Designing an antibody Fv against a Tim44-like domain

The target is a Tim44-like domain-containing protein from Pseudomonadota, possibly a single domain of it. The site lies mainly on its strands, including Val76 to Gln81, and extends to the terminal Asn82 and Ile83.

Target sequence: MYAEIKLDIDERHGATQRTEVVTLNADVLEASEEGHRQIVSVRFHGMLREDSEQATPFDETWHLSRPADASRGWVVAGIQQNI

Starting Fv: VH: EVKLHQSGAELVNPGASVKISCKAPGYDITKFNMEWVKQRPGHGLEWIGEINAGVGFINYNEKFKDKATFTADTSSNTAYMQLSSLTSDDSAVYYCAKARGDYWGQGTTVTVSS VL: DIELTQSPSSMYASLGERVTITCKASQDIDKVLNWFQQKPGKSPKTLIYHADYLADGVPSRFSGSGSGQDYSLIISSLEFEDMGIYYCLQQYGRSFTFGGGTKLELK

Predicted starting complex, target first:
Amino acid sequence: MYAEIKLDIDERHGATQRTEVVTLNADVLEASEEGHRQIVSVRFHGMLREDSEQATPFDETWHLSRPADASRGWVVAGIQQNI
Amino acid sequence: EVKLHQSGAELVNPGASVKISCKAPGYDITKFNMEWVKQRPGHGLEWIGEINAGVGFINYNEKFKDKATFTADTSSNTAYMQLSSLTSDDSAVYYCAKARGDYWGQGTTVTVSS
Amino acid sequence: DIELTQSPSSMYASLGERVTITCKASQDIDKVLNWFQQKPGKSPKTLIYHADYLADGVPSRFSGSGSGQDYSLIISSLEFEDMGIYYCLQQYGRSFTFGGGTKLELK
Repeated sequence: MYAEIKLDIDERHGATQRTEVVTLNADVLEASEEGHRQIVSVRFHGMLREDSEQATPFDETWHLSRPADASRGWVVAGIQQNI
Repeated sequence: EVKLHQSGAELVNPGASVKISCKAPGYDITKFNMEWVKQRPGHGLEWIGEINAGVGFINYNEKFKDKATFTADTSSNTAYMQLSSLTSDDSAVYYCAKARGDYWGQGTTVTVSS
Repeated sequence: DIELTQSPSSMYASLGERVTITCKASQDIDKVLNWFQQKPGKSPKTLIYHADYLADGVPSRFSGSGSGQDYSLIISSLEFEDMGIYYCLQQYGRSFTFGGGTKLELK
């Protein structure tokens, strides 16, 4: 799960390939089960450097989802951009 | 400058619906969330919710979950907000805004007649 | 919902004065707080993001500070063009909430 999330962040490099994660922090904010689905909300925050000389903050909450029977892995069901 | 371009002012009857468009030339609505904001005269700003058209994510403020409906057309890079069952409390200026960065629409005034 | 309390609700200040506007959150929001300026008849404009980062194109006389529940917007030397209404916004919670606004008028 963590490796998949970090890979999705890294895929934002696509066009320029000059975006790097300078720092990355992850906070689990919520874990719940809604009907037949498990939901985990994780806040990712830290510093990125994108095509610029100076690192800037990023702060996002990802809502991860999978079937409650764990028949499939976690997918990103939503991204809340906090800044 | 990049601008979010909203549809024009609406004068509508109570009980009707209205659909506000927000065209976003210059940014990809599948990569960045679109925020919707309400401003009534003298009442400040109130967050309605947000949509990410890329992952199909919609997050409504609980106060508006039965009032507002977000949609998007990715081929035209346009977000929409429909307001239903309009009352005088819905008379306001409505903004769309891009998450991160300083992109706000010019606002759409909705006036619900009495 | 996370409530934001802005103070003062309105104020008068003279050109060149240092102005401080405060925003208190009902819980720790870990610097996930933005500041906006709205001039009469205009859309809001981002001044400060993530408590203390200056947005692009914003004059350096604007700054932000704070952590936990207590945040401030500071204008080091007030200019005529700074008149308007200032809002804080928290984006830590599941729902985003604005402060009530601070109307800044010239003396």

Residues are numbered sequentially along each chain, not by an antibody scheme. All structures and outcomes here are computed, and none is measured. Each round mutates the best design so far, the reference, and is compared with it.

Round 1. Mutating light-chain Gln91 to Lys, in CDR-L3, gives a large predicted gain. Both residues hydrogen-bond to the target's Gln81 backbone and pack against its Asn82, so local contacts do not explain the result. Nearby, heavy-chain Glu50 gains a hydrogen bond to target Gln80, while some other contacts lapse. The mutant becomes the reference.

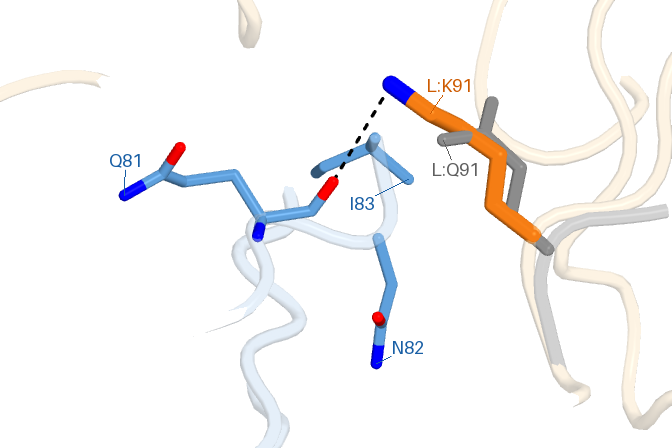
Light-chain Gln91 to Lys beside target Gln81, Asn82 and Ile83, with the old side chain gray, the new one orange and target residues blue. Here and below, any dashes link polar atoms that lie close in one sampled model; some don't hold up in repeat predictions, and the text doesn't count them.

Round 2. Heavy-chain Asn52 to His, with light-chain Phe96 to Arg, is predicted to be beneficial. In CDR-H2, His52 rests on target Ile79, where Asn had no steady contact. Arg96 keeps the packing that Phe made on target Gln80 and adds hydrogen bonds to Asn82 and the Gln81 backbone. Either mutation could be responsible, and both are carried forward.

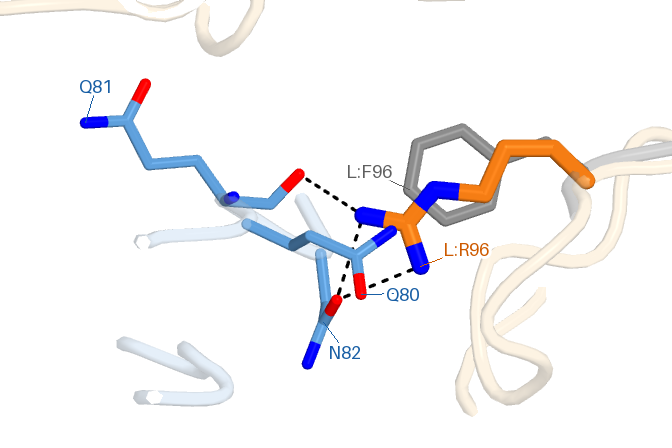
Light-chain Phe96 to Arg, with target Gln80, Gln81 and Asn82.

Round 3. With heavy-chain Glu50 to Arg, in CDR-H2, the modelled interface deteriorates sharply. Arg still lies against target Gln80 but loses the hydrogen bond to it. The charge reversal may also be costly because light-chain Lys91 and Arg96 already bring positive charge to this stretch. Glu50 stays.

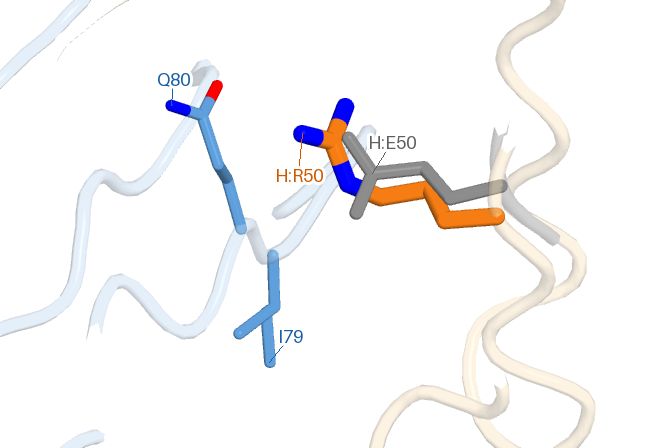
Heavy-chain Glu50 to Arg near target Ile79 and Gln80.

Round 4. Light-chain Val32 to Tyr, in CDR-L1, brings a predicted loss. Val touches only target Asn82, whereas Tyr also reaches Ile83 and hydrogen-bonds to Arg43 and Asp59. However, heavy-chain Lys31 and Arg100 lose their backbone bonds to target Gln81 and Ile83, respectively. The bulky ring may unseat the end of the target chain, and Val is retained.

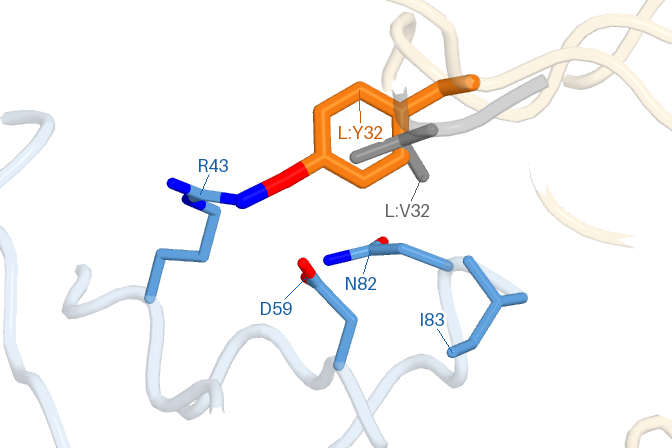
Light-chain Val32 to Tyr among target Arg43, Asp59, Asn82 and Ile83.

Round 5. Heavy-chain Gly101 to Phe and Asp102 to Pro are combined with light-chain Arg94 to Tyr and Ser95 to Leu, and the modelled interface improves. Of these CDR3 positions, only 94 steadily touches the target. Tyr trades a hydrogen bond to target His63 for packing on His63 and Gln80, while its backbone still bonds to Gln80. The others might shape the loops, but credit cannot be divided. All four enter the reference.

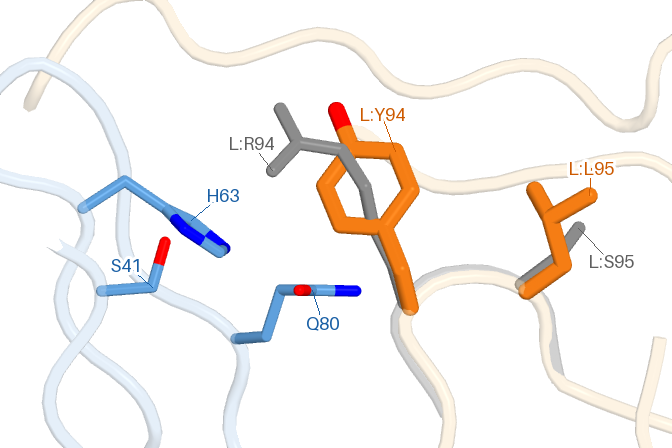
Light-chain Arg94 to Tyr and Ser95 to Leu, with target Ser41, His63 and Gln80.

Round 6. For heavy-chain His52 to Leu, the predicted effect is strongly negative. Leu extends the packing from target Ile79 to His63 and Gly78, but neighbouring heavy-chain Val55 loses its hold on Gly78 and Ile79. The branched side chain may fit this loop less well than a flat ring does. His52 remains.

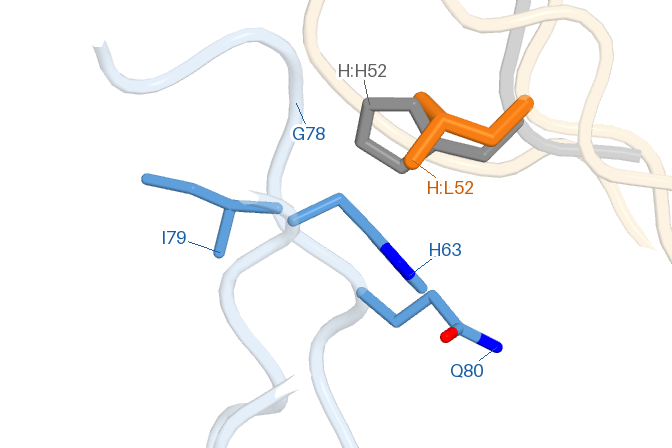
Heavy-chain His52 to Leu beside target His63, Gly78, Ile79 and Gln80, with the old binder superposed on the new pose.

Round 7. Light-chain Tyr53 to Phe, in CDR-L2, is predicted to be neutral. Either ring lies against target Met47 and Pro57, which suggests that the hydroxyl adds little on this nonpolar patch. The reference keeps Tyr.

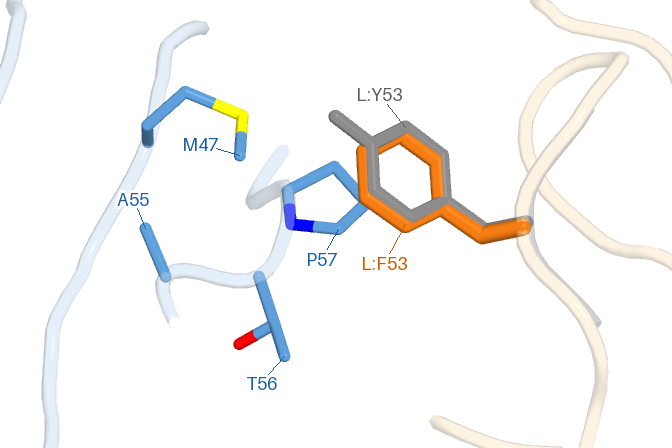
Light-chain Tyr53 to Phe, with target Met47, Ala55, Thr56 and Pro57.

Round 8. Light-chain Tyr49 to Leu and Lys91 to Tyr together produce a large predicted loss. At framework position 49, Leu gives up the ring's packing on target Pro57 and Ile83. Tyr91 still touches target Asn82 but lacks the bonds that Lys makes in this reference to the backbone of Gln81 and Ile83. Either change could matter, and neither is kept.

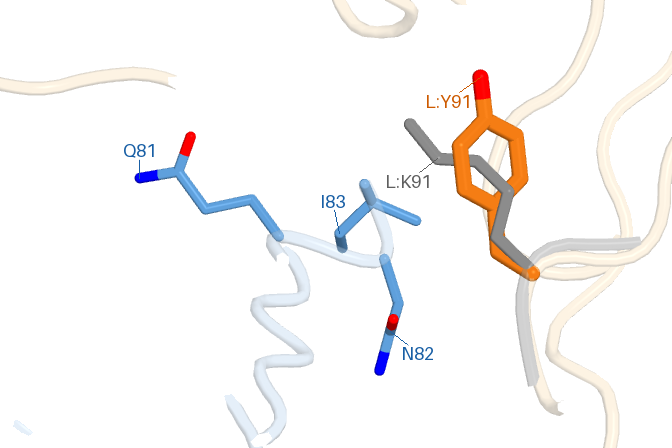
Light-chain Lys91 to Tyr beside target Gln81, Asn82 and Ile83.

Round 9. Heavy-chain Phe57 to Asn and Phe101 to Leu, with light-chain Tyr53 to Ala and Tyr92 to Ile, are predicted to be strongly deleterious. In CDR-H2, Asn57 gains a bond to the target's Ile79 backbone but no longer covers His63 or Gln80. Ala53 loses target Met47, Ile92 still meets target Arg43, and position 101 stays out of contact. Reduced aromatic packing is a plausible cause, though no mutation is isolated. The set is discarded.

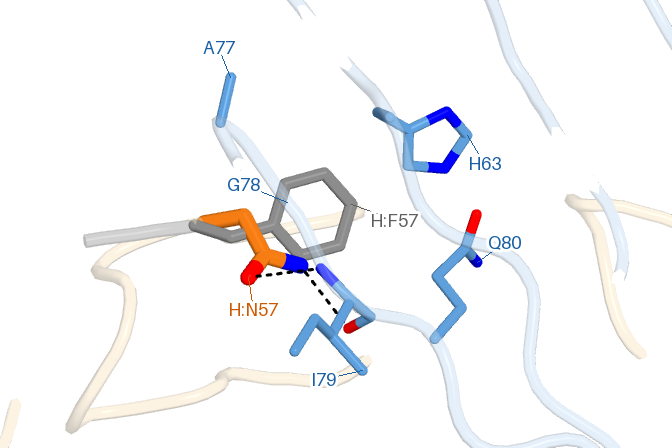
Heavy-chain Phe57 to Asn, with target His63 and Ala77 to Gln80.

Round 10. Heavy-chain Val55 to Thr, in CDR-H2, leaves the prediction essentially unchanged. The two side chains have similar shapes, and both sit on target Gly78 and Ile79. Shape seems to count for more than polarity here. Val55 stays in the reference.

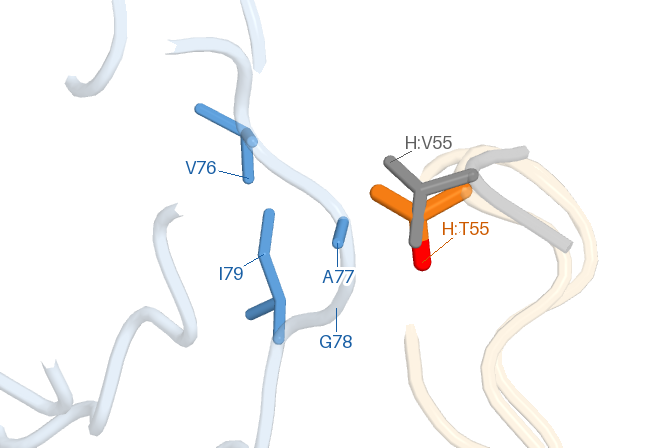
Heavy-chain Val55 to Thr along target Val76 to Ile79.

Round 11. The predicted effect of light-chain Arg96 to Tyr is negative. Tyr hydrogen-bonds to target Gln80 but forfeits the bonds that Arg makes to Asn82 and the Gln81 backbone. Like the original Phe, it contacts Gln80 alone, so the long reach and hydrogen-bond donors of Arg probably suit this polar stretch better. Arg96 is retained.

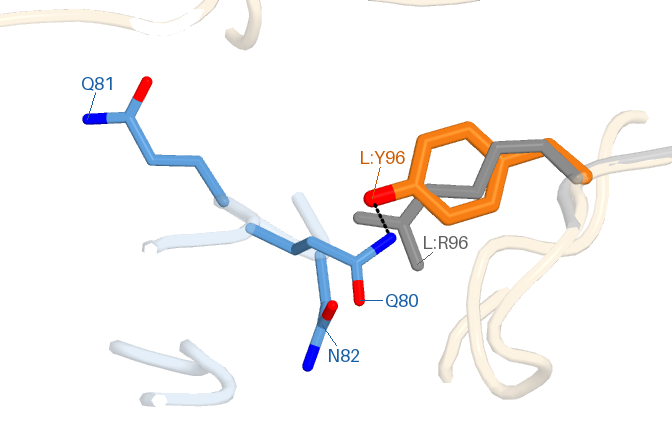
Light-chain Arg96 to Tyr, with target Gln80, Gln81 and Asn82.

Round 12. Heavy-chain Phe101 to Leu, on its own, is predicted to be neutral. Neither residue makes steady contact with the target, and this mutation is unlikely to account for the loss in round 9. The reference is unchanged.

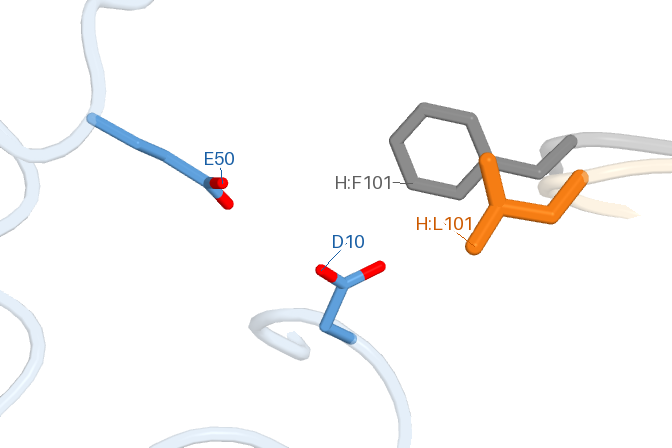
Heavy-chain Phe101 to Leu, shown with target Asp10 and Glu50.

Round 13. Heavy-chain Asn59 to Asp joins light-chain Asp30 to Val, Tyr92 to Phe and Gly93 to Asp, for a large predicted loss. The mutant cannot be placed reliably on the target, so its contacts are unknown. In the reference, Asp30 forms a salt bridge with target Arg43, Tyr92 leans on that arginine, Asn59 grazes target Gln80, and Gly93 has no steady contact. Removing the salt bridge or adding acidic groups could be costly. None of the mutations is kept.

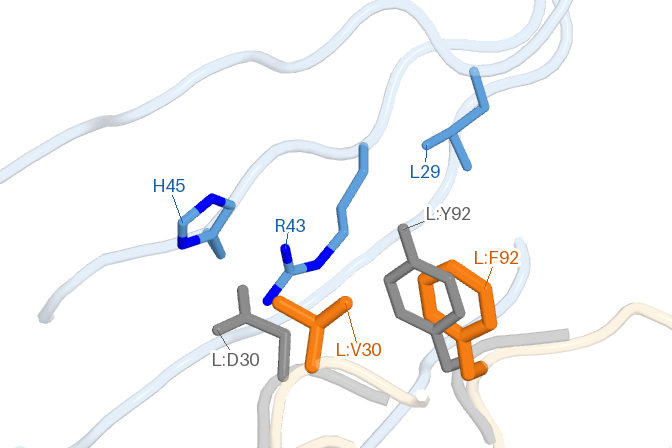
Light-chain Asp30 to Val and Tyr92 to Phe, with target Leu29, Arg43 and His45.

Round 14. Light-chain Tyr94 to Lys yields neither a predicted gain nor a loss. Lys drops the packing on target Gln80 but still lies against His63 and keeps the backbone bond to Gln80. Arg made that bond too, so the main chain may matter more than the side chain here. Tyr94 remains.

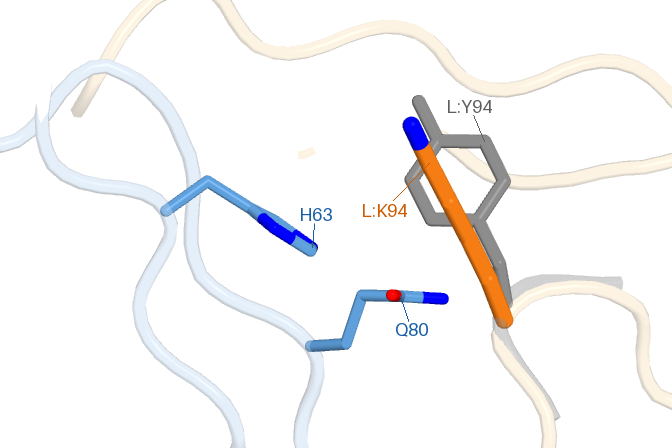
Light-chain Tyr94 to Lys beside target His63 and Gln80.

Round 15. With heavy-chain Phe57 to Tyr, Asn59 to Phe and Phe101 to Leu, plus light-chain Arg96 to Ile, the modelled interface deteriorates greatly. Tyr57 adds hydrogen bonds to target His63 and Gln80, but Phe59, Leu101 and Ile96 make no steady contact. Losing the bonds of Arg96 is a likely contributor, in line with round 11, although the other mutations may share the cost. The reference stands.

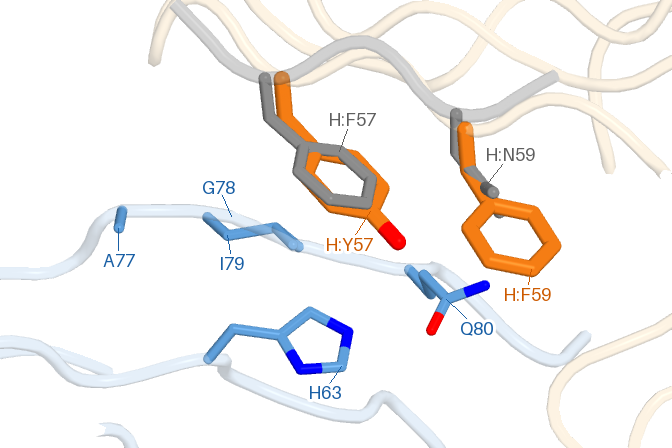
Heavy-chain Phe57 to Tyr and Asn59 to Phe, with target His63 and Ala77 to Gln80.

The best design is the reference from round 5, a large predicted gain over the start with a confidently modelled interface. It carries heavy-chain His52, Phe101 and Pro102, and light-chain Lys91, Tyr94, Leu95 and Arg96.

Final Fv: VH: EVKLHQSGAELVNPGASVKISCKAPGYDITKFNMEWVKQRPGHGLEWIGEIHAGVGFINYNEKFKDKATFTADTSSNTAYMQLSSLTSDDSAVYYCAKARFPYWGQGTTVTVSS VL: DIELTQSPSSMYASLGERVTITCKASQDIDKVLNWFQQKPGKSPKTLIYHADYLADGVPSRFSGSGSGQDYSLIISSLEFEDMGIYYCLQKYGYLRTFGGGTKLELK

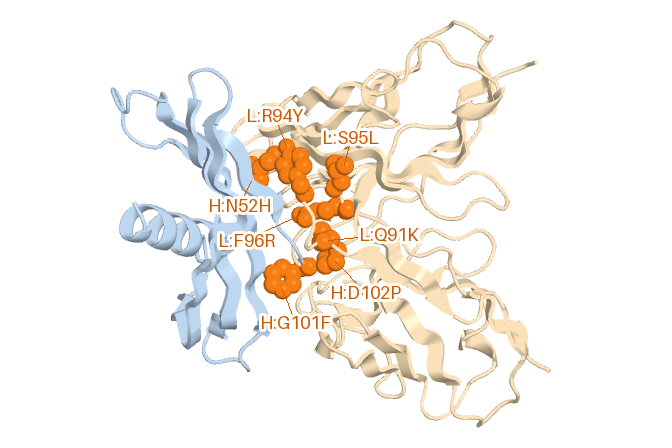
The final complex, with the target pale blue, the binder pale orange and side chains that differ from the start as orange spheres.

The predictions favor a binder that hydrogen-bonds along target Ile79 to Ile83, often to its backbone. Single mutations support long, positively charged donors at light-chain 91 and 96, and Glu at heavy-chain 50 facing target Gln80. Heavy-chain Asn33 and the backbones of heavy-chain Lys31, heavy-chain Arg100 and light-chain Tyr94 complete this network.

Around it, the preferred models place heavy-chain His52, a small branched residue at 55 and Phe57 over target His63 and Gly78 to Gln80. Light-chain rings at 49, 50 and 53 cover target Pro57, while light-chain Asp30 and Tyr92 meet target Arg43. Evidence that these rings and the salt bridge are needed is weaker, since they were removed only in combinations or not at all.

Similar side chains appear interchangeable at heavy-chain 55 and 101 and light-chain 53, and light-chain 94 accepts Tyr or Lys. The predictions argue against Arg at heavy-chain 50, Leu at heavy-chain 52, and Tyr at light-chain 32 or 96. They favor preserving the bonds to the end of the target chain over adding contacts that disturb them.